Substitutions in a minibinder against a helix-turn-helix protein

The surface that the binder covered was a largely helical face, where leucines and alanines lay among charged and polar side chains. It belonged to an HTH cro/C1-type domain-containing protein from Verrucomicrobiaceae.

The target sequence, possibly one domain of that protein: MSNGSQINPTERRLVLLLKEERLKQNLSATALAESIGVSRTTITHLENDQARPTLWVLLQIAHGLKLNLADFLAQASSGRRR

The starting binder, 89 residues long: SEEERERMRVKLIKYYINKVLIPLASMPPEHGTDALLDILFEFVDDIMEAEVPREIKRVYEKAMRRIKREYRDRFGEAALRRVEAKAAQ

The two are predicted to dock like this:
Amino acid sequence: MSNGSQINPTERRLVLLLKEERLKQNLSATALAESIGVSRTTITHLENDQARPTLWVLLQIAHGLKLNLADFLAQASSGRRR
Amino acid sequence: SEEERERMRVKLIKYYINKVLIPLASMPPEHGTDALLDILFEFVDDIMEAEVPREIKRVYEKAMRRIKREYRDRFGEAALRRVEAKAAQ
């Protein structure tokens, strides 16, 4: 959750990529949250490193952004290998 | 060939999500999936680091065994058998 926790760097990079994609789509955190049935706070806490997502939340965000989660995971994992 | 390996890695990640994680994450939300999230990110790192097809397949198979064990430990054998039966269709 905080920067001092043992969070896989790939998880942090994925969350950043998801936030960047939301912003590229000009989609507010409120609008995304409403479209996928979660609170706005769920989105903002995740994006500000204030809470760790559940797997379900990640799946819903990917659906709401209409993205291929597998592609984003691969990008987040070994980006420096490319 | 390198392009083919990248497509294979992404395809296996997609299969893992769609065939394994989504069915497991469909249980009531209050039952949490924190361990599934950890297994997912470890699997993704491992599969992206594996370079030859044999290693890629081995990483995938290992992740499948891990997720089955975690699911059984959290939700019981009967629940796992129901999920496995649906996945075999």
């Amino acid at each position: 959750m905080s920067n001092g926790s043992q969070i896989n760097p790939t998880e942090r990079r994925l969350v950043l990529l998801l936030k960047e994609e939301r912003l590229k789509q000009n989609l507010s955190a409120t609008a995304l949250a409403e479209s996928i049935g979660v609170s706005r706070t769920t989105i903002t806490h995740l994006e500000n490193d204030q809470a760790r997502p559940t797997l379900w939340v990640l799946l819903q965000i990917a659906h709401g952004l209409k993205l291929n989660l597998a592609d984003f995971l691969a990008q987040a994992s070994s980006g420096r290998r490319r | 060939s390198e392009e083919e390996r990248e497509r294979m890695r992404v395809k296996l990640i997609k299969y893992y999500i769609n065939k394994v994680l989504i069915p497991l994450a469909s249980m009531p939300p209050e039952h949490g999936t924190d361990a599934l999230l950890d297994i997912l990110f470890e699997f993704v790192d491992d599969i992206m680091e594996a370079e030859v097809p044999r290693e890629i397949k081995r990483v995938y198979e290992k992740a499948m065994r891990r997720i089955k064990r975690e699911y059984r430990d959290r939700f019981g054998e009967a629940a796992l058998r129901r999920v496995e039966a649906k996945a075999a269709q």

The structures and outcomes here were all predicted by a structural model, and none was verified by measurement. Each round made substitutions in the running best binder and was compared with it.

We began with p.Val44Gly + p.Glu49Gln, in the binder's second helix. Val44 rested on target Leu73, and Glu49 grazed target Arg81. Introduced into the binder, the pair severely compromised predicted affinity. No reliable pose emerged, so the contacts could not say why. Glycine removes a side chain and loosens a helix, making it the likelier cause.

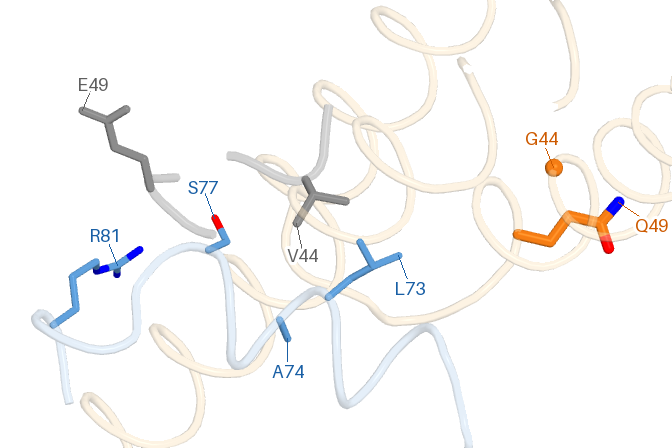
Substitutions p.Val44Gly + p.Glu49Gln, laid onto the earlier pose near target Leu73 and Arg81, with old side chains gray, new ones orange and target residues blue. Each close-up shows one of several predicted models, with close polar atoms joined by dashes; the description keeps to bonds found in a majority of the models.

Next came p.Leu40Val + p.Glu42His, in the same helix. Leu40 lay against target Leu73, while Glu42 brushed target Asn8. The interface was likely far worse than that of the running best. Val40 kept no stable contact, and His42 met target Arg52 and hydrogen-bonded to the Pro53 backbone. The binder shifted, and its first helix lost contacts with target Ala70, a displacement the new bond apparently could not repay.

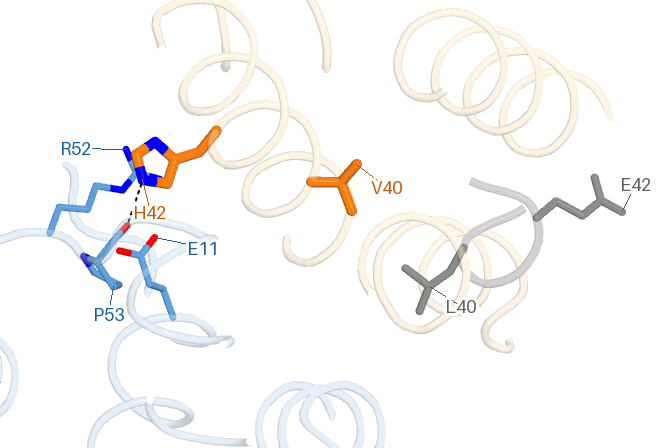
Substitutions p.Leu40Val + p.Glu42His near target Glu11, Arg52 and Pro53, with the old binder laid onto the new pose.

Round three tried p.Val10Met + p.His31Tyr. Val10, in the first helix, touched target Ala70 and Asp71, and the loop residue His31 had no consistent partner. This variant was predicted to bind better, and it became the running best. Met10 also reached target Ala74, and Tyr31 skimmed target Leu55, although binder Ile13 left target Leu73. Methionine's longer reach may have helped, but the two effects were not separated.

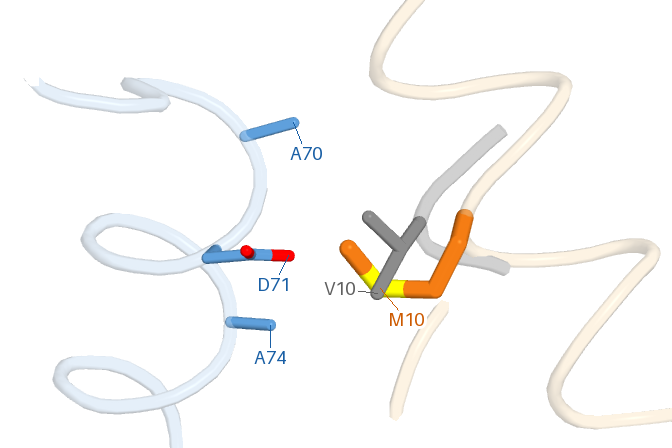
Substitution p.Val10Met beside target Ala70, Asp71 and Ala74.

Then came p.Gly32Leu + p.Val83Leu, in the loop and the fourth helix, where neither old residue held a contact with the target. Together they gave a much lower predicted affinity. The model found no trustworthy pose, leaving no contacts to explain the loss.

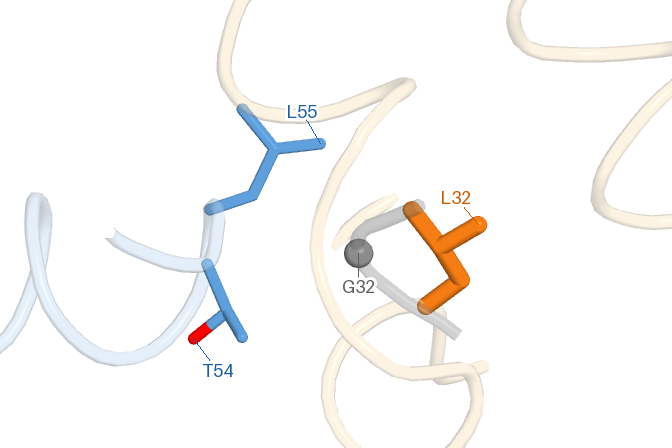
Substitution p.Gly32Leu, laid onto the earlier pose near target Thr54 and Leu55.

Round five combined p.Gly32Gln + p.Val44Trp, replacing the same unengaged glycine and the valine on target Leu73. The modelled interface fell far below that of the running best. Gln32 touched target Thr54 and hydrogen-bonded to the backbone of Leu55 and Trp56. Trp44 still met target Leu73, but binder Met10 and Ile13 came off target Ala70. The bulky indole may have propped the first helix away.

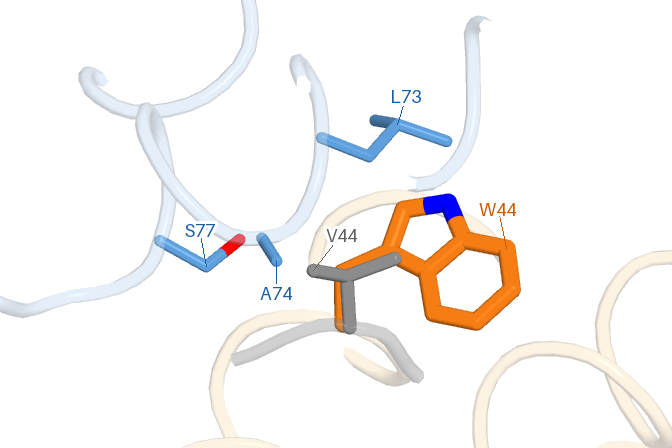
Substitution p.Val44Trp beside target Leu73, Ala74 and Ser77.

Round six tested p.Gly32Leu + p.Val52Thr, at two binder loop positions without regular target contacts. The variant was predicted to bind better and took over as the running best. Leu32 settled on target Leu55 and Trp56, a natural hydrophobic match, while Thr52 stayed unengaged. Binder Met10 lost its contacts, and Lys14 took up target Ala74 and Asp71, forming a salt bridge with the latter. Since Leu32 was accepted here, round four's loss may have come from p.Val83Leu.

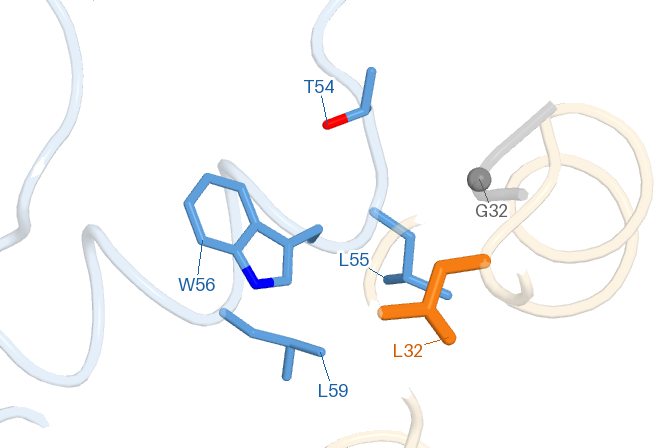
Substitution p.Gly32Leu beside target Thr54, Leu55, Trp56 and Leu59.

We moved to p.Lys14Trp + p.Leu37Ile. Lys14 held that salt bridge, and Leu37, in the second helix, leaned on target Leu55. Predicted affinity was badly compromised. Trp14 only brushed target Ala70, while Ile37 met target Pro53, Thr54 and Leu55. The pose moved, restoring Met10's contacts but pulling binder Leu21 off target Leu69, Ala70 and Leu73. Either the large ring or isoleucine's branching could have upset the fit.

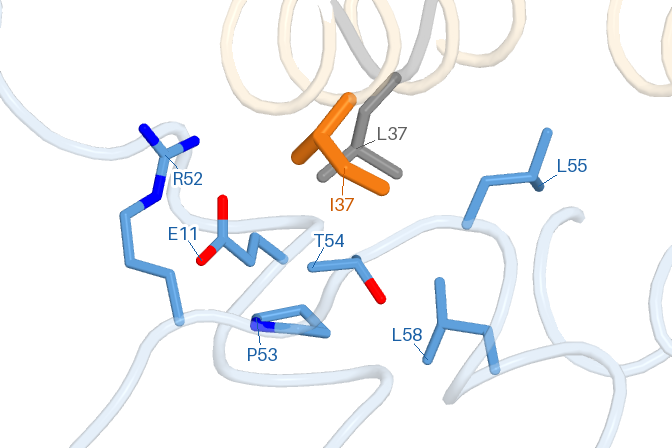
Substitution p.Leu37Ile near target Arg52, Pro53, Thr54 and Leu55.

Round eight brought p.Leu40Tyr + p.Asp45Ser. Leu40 sat on target Leu73, and Asp45 hydrogen-bonded to target Asn8, Thr10 and Ser77. The interface was likely much poorer than that of the running best. Tyr40 spanned target Leu55 and Leu73, but binder Leu21 lost target Ala70 and Leu73, and Ser45 lost the bond to Ser77. Crowding by tyrosine and serine's shorter reach were both plausible causes.

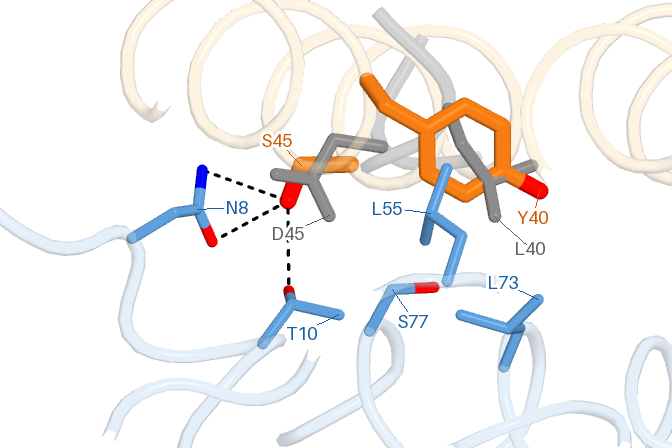
Substitutions p.Leu40Tyr + p.Asp45Ser among target Asn8, Thr10, Leu55, Leu73 and Ser77.

Next was p.Lys14Leu + p.Lys19Leu, in the first helix. Lys14 engaged target Asp71 and Ala74, whereas Lys19 had no lasting contact. The variant was predicted to bind about as well, and the running best stayed. Leu14 rested on target Ala70, Leu19 remained free, and binder Leu24 gained target Leu55. The salt bridge seemed replaceable, so its loss alone probably did not explain round seven.

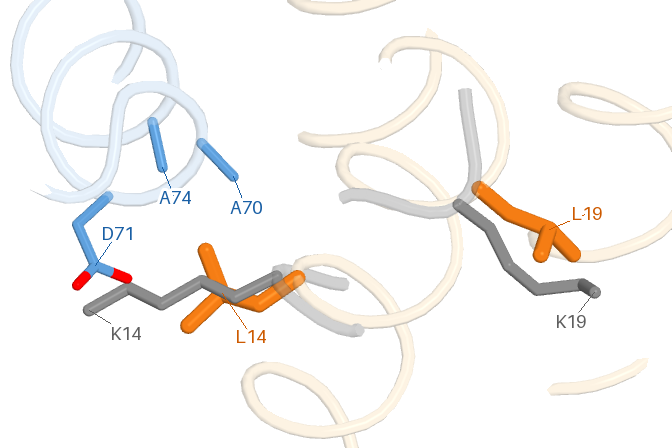
Substitutions p.Lys14Leu + p.Lys19Leu, with target Ala70, Asp71 and Ala74.

Round ten introduced p.Pro23Phe + p.Leu37Ala. Pro23, in the first helix, had no stable target contact, and Leu37 lay on target Leu55. The pair improved predicted affinity and was carried forward. Phe23 found no partner, and Ala37 kept Leu55. Binder Leu24 gained target Leu55 and Asp34 gained target Arg52, while Leu40 left target Leu73. A smaller residue may have let the helix settle, or removing proline may have eased the neighboring helix.

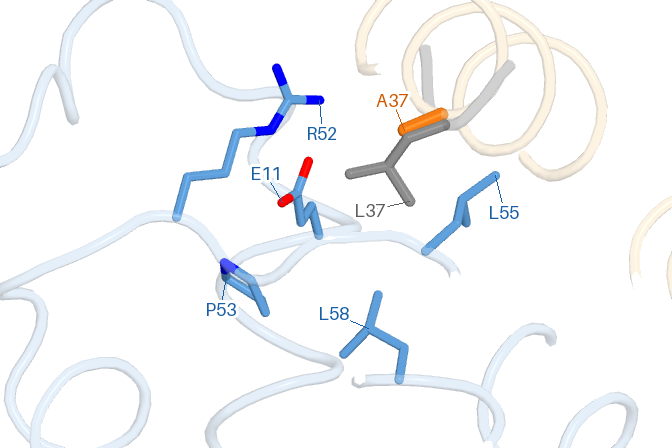
Substitution p.Leu37Ala near target Arg52, Pro53, Leu55 and Leu58.

Then came p.Asp38Asn + p.Phe41Arg. Asp38 formed a salt bridge with target Arg52, close to the like-charged Glu11. Phe41 nestled among target Asn8, Thr10, Glu11, Leu14, Leu58 and Leu73. The modelled interface was far worse than that of the running best. Asn38 made only a hydrogen bond to Arg52. Arg41 paired with Glu11, but lost all three leucines and approached the positive Arg52. Trading a well-enclosed ring for a charge was probably costly.

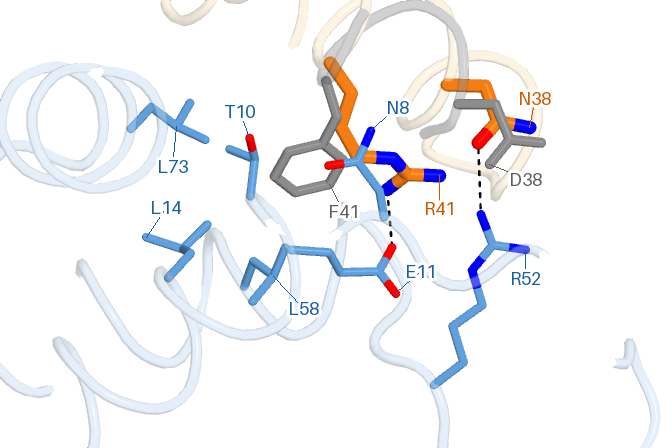
Substitutions p.Asp38Asn + p.Phe41Arg among target Glu11, Leu14, Arg52, Leu58 and Leu73.

Round twelve tried p.Ala25Gly + p.Asp34Tyr. Ala25, in the first helix, grazed target Leu59, and Asp34, in the second, touched target Arg52. Predicted binding was essentially unchanged, and neither was kept. Gly25 still grazed Leu59, while Tyr34 lay against target Arg52 and Thr54 and hydrogen-bonded to the Arg52 backbone. Those additions may have been too peripheral to matter, or offset by glycine's flexibility.

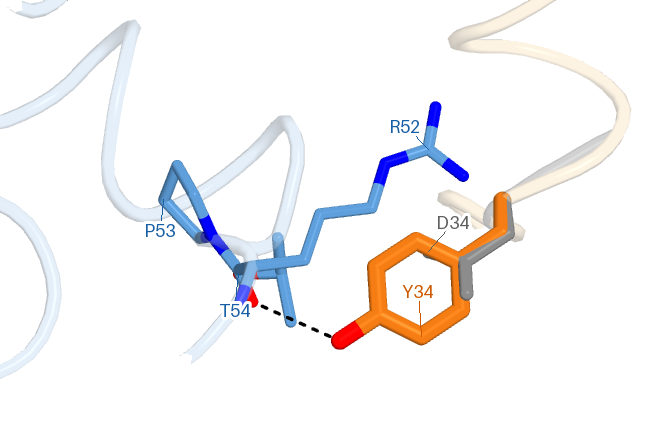
Substitution p.Asp34Tyr beside target Arg52, Pro53 and Thr54.

We turned to p.Leu21Gln + p.Leu36Phe. Leu21 covered target Leu69, Ala70 and Leu73, and Leu36 only skimmed target Leu55. Predicted affinity was conserved, leaving the running best in place. Gln21 retained just Leu69, and Phe36 remained marginal. Binder Ile17 gained target Ala74 and Asp34 formed a salt bridge with target Arg52, which perhaps compensated.

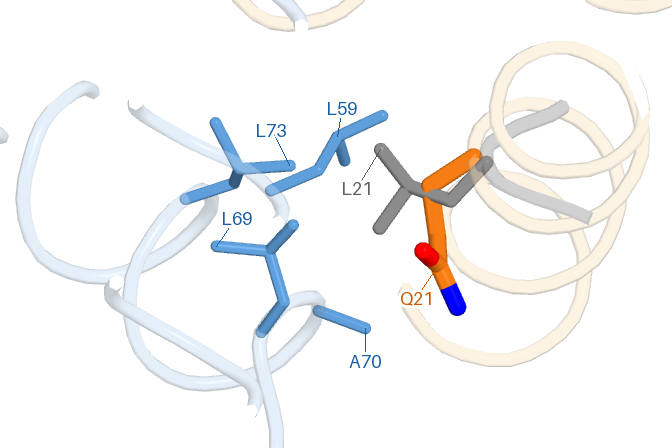
Substitution p.Leu21Gln near target Leu59, Leu69, Ala70 and Leu73.

Round fourteen paired p.Asp38Glu + p.Val44Tyr, replacing the partners of target Arg52 and Leu73, respectively. The interface was likely far weaker than that of the running best. Glu38 hardly reached Arg52, despite keeping the charge. Tyr44 touched target Leu73 and Ser77 and hydrogen-bonded to the Leu73 backbone, but binder Ile17 and Phe41 both lost Leu73. The ring seemed to displace its neighbors, though the broken salt bridge could also have mattered.

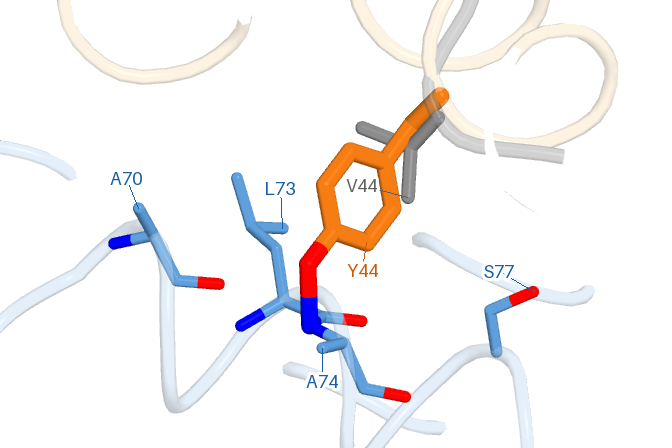
Substitution p.Val44Tyr beside target Ala70, Leu73, Ala74 and Ser77.

Next came p.Tyr31His + p.Arg82Ala, in the loop and fourth helix, where neither residue then had a steady target partner. The variant was predicted to bind no differently and was set aside. Neither replacement engaged the target. This reversal at position 31 suggested that tyrosine contributed little, at least by this stage.

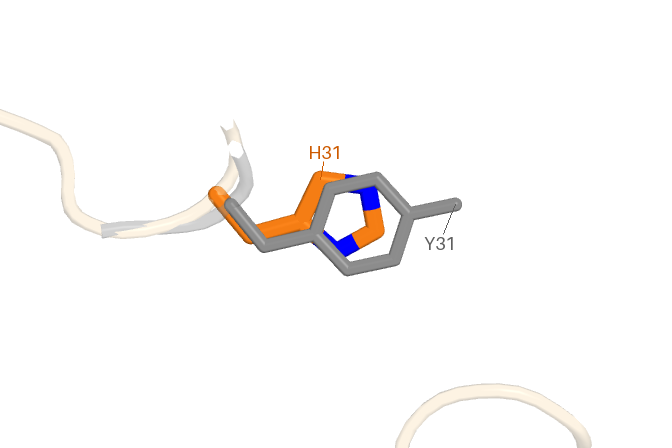
Substitution p.Tyr31His, with no target residue close enough to be drawn.

Round sixteen tested p.Leu21Ile + p.Met48Leu. Leu21 lay over target Leu69, Ala70 and Leu73, and Met48, in the second helix, over target Ala74 and Ser77. Predicted affinity held level, so the running best stood. Both replacements kept the same partners, and binder Leu40 regained target Leu73. Similar hydrophobic side chains appeared interchangeable here.

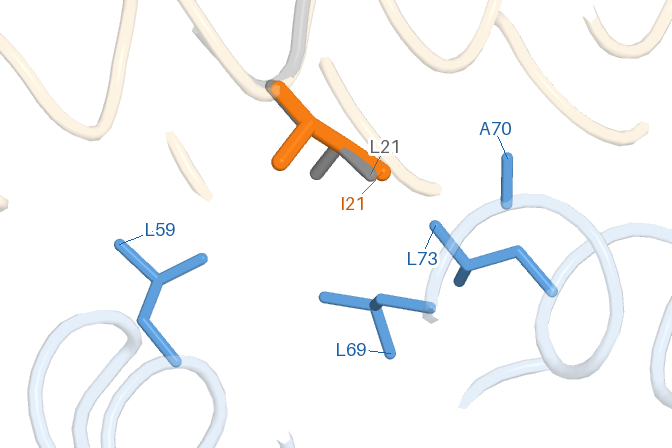
Substitution p.Leu21Ile near target Leu59, Leu69, Ala70 and Leu73.

Round seventeen made p.Leu36Asn + p.Glu49Asp, where the old residues lightly touched target Leu55 and Arg81, respectively. The interface was likely equal to that of the running best, and the pair was not adopted. Asn36 brushed target Pro53 and Leu55, and Asp49 formed a salt bridge with target Arg80. The binder gained backbone hydrogen bonds to target Leu55 and Trp56, but Pro29 left Trp56 and Asp34 left target Arg52. Gains and losses may have cancelled.

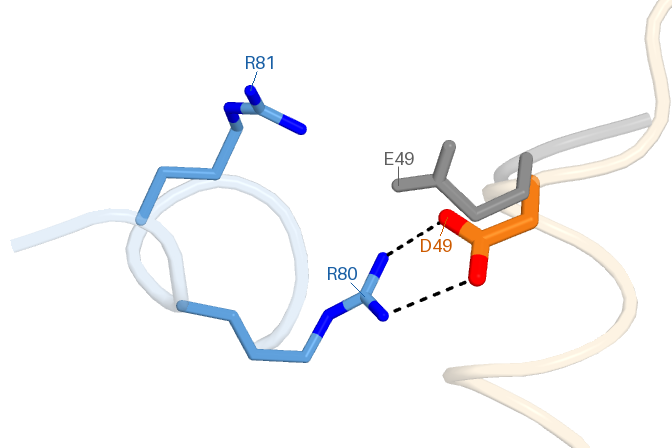
Substitution p.Glu49Asp beside target Arg80 and Arg81.

The best design overall was therefore that of round ten, carrying p.Val10Met + p.Pro23Phe + p.His31Tyr + p.Gly32Leu + p.Leu37Ala + p.Val52Thr. It was predicted to bind far better than the start, with a confidently modelled interface.

Its sequence: SEEERERMRMKLIKYYINKVLIFLASMPPEYLTDALADILFEFVDDIMEAETPREIKRVYEKAMRRIKREYRDRFGEAALRRVEAKAAQ

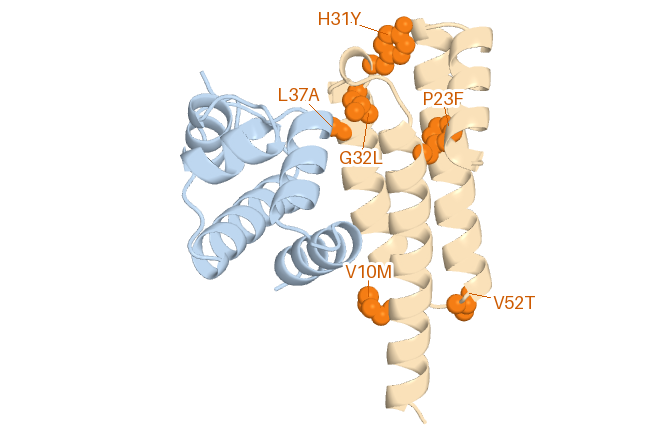
The whole final complex, with the target pale blue, the binder pale orange and side chains that differ from the start as orange spheres.

So what did this target want? Substitutions always came in pairs, so each preference remained an inference. The predictions favored hydrophobic cover around target Leu73, with an aromatic Phe41 reaching target Leu14 and Leu58, a compact Val44, and Ile17 alongside. Binder positions 21 and 48 suited medium hydrophobic residues, though 21 also tolerated glutamine. Around target Leu55 and Trp56, the predictions favored Leu32 and a small Ala37, supported by Leu24 and Pro29.

Among the polar contacts, they favored short acidic side chains on the binder: Asp38 facing target Arg52, and Asp45 facing target Asn8, Thr10, Ser77 and Arg80. Lys14 paired with target Asp71, but leucine also served there.

The changes to avoid, on these predictions, were glycine or large rings at binder position 44, valine or tyrosine at 40, a positive charge at 41, and replacement of either of those aspartates. New hydrogen bonds did not rescue designs that lost their existing hydrophobic packing.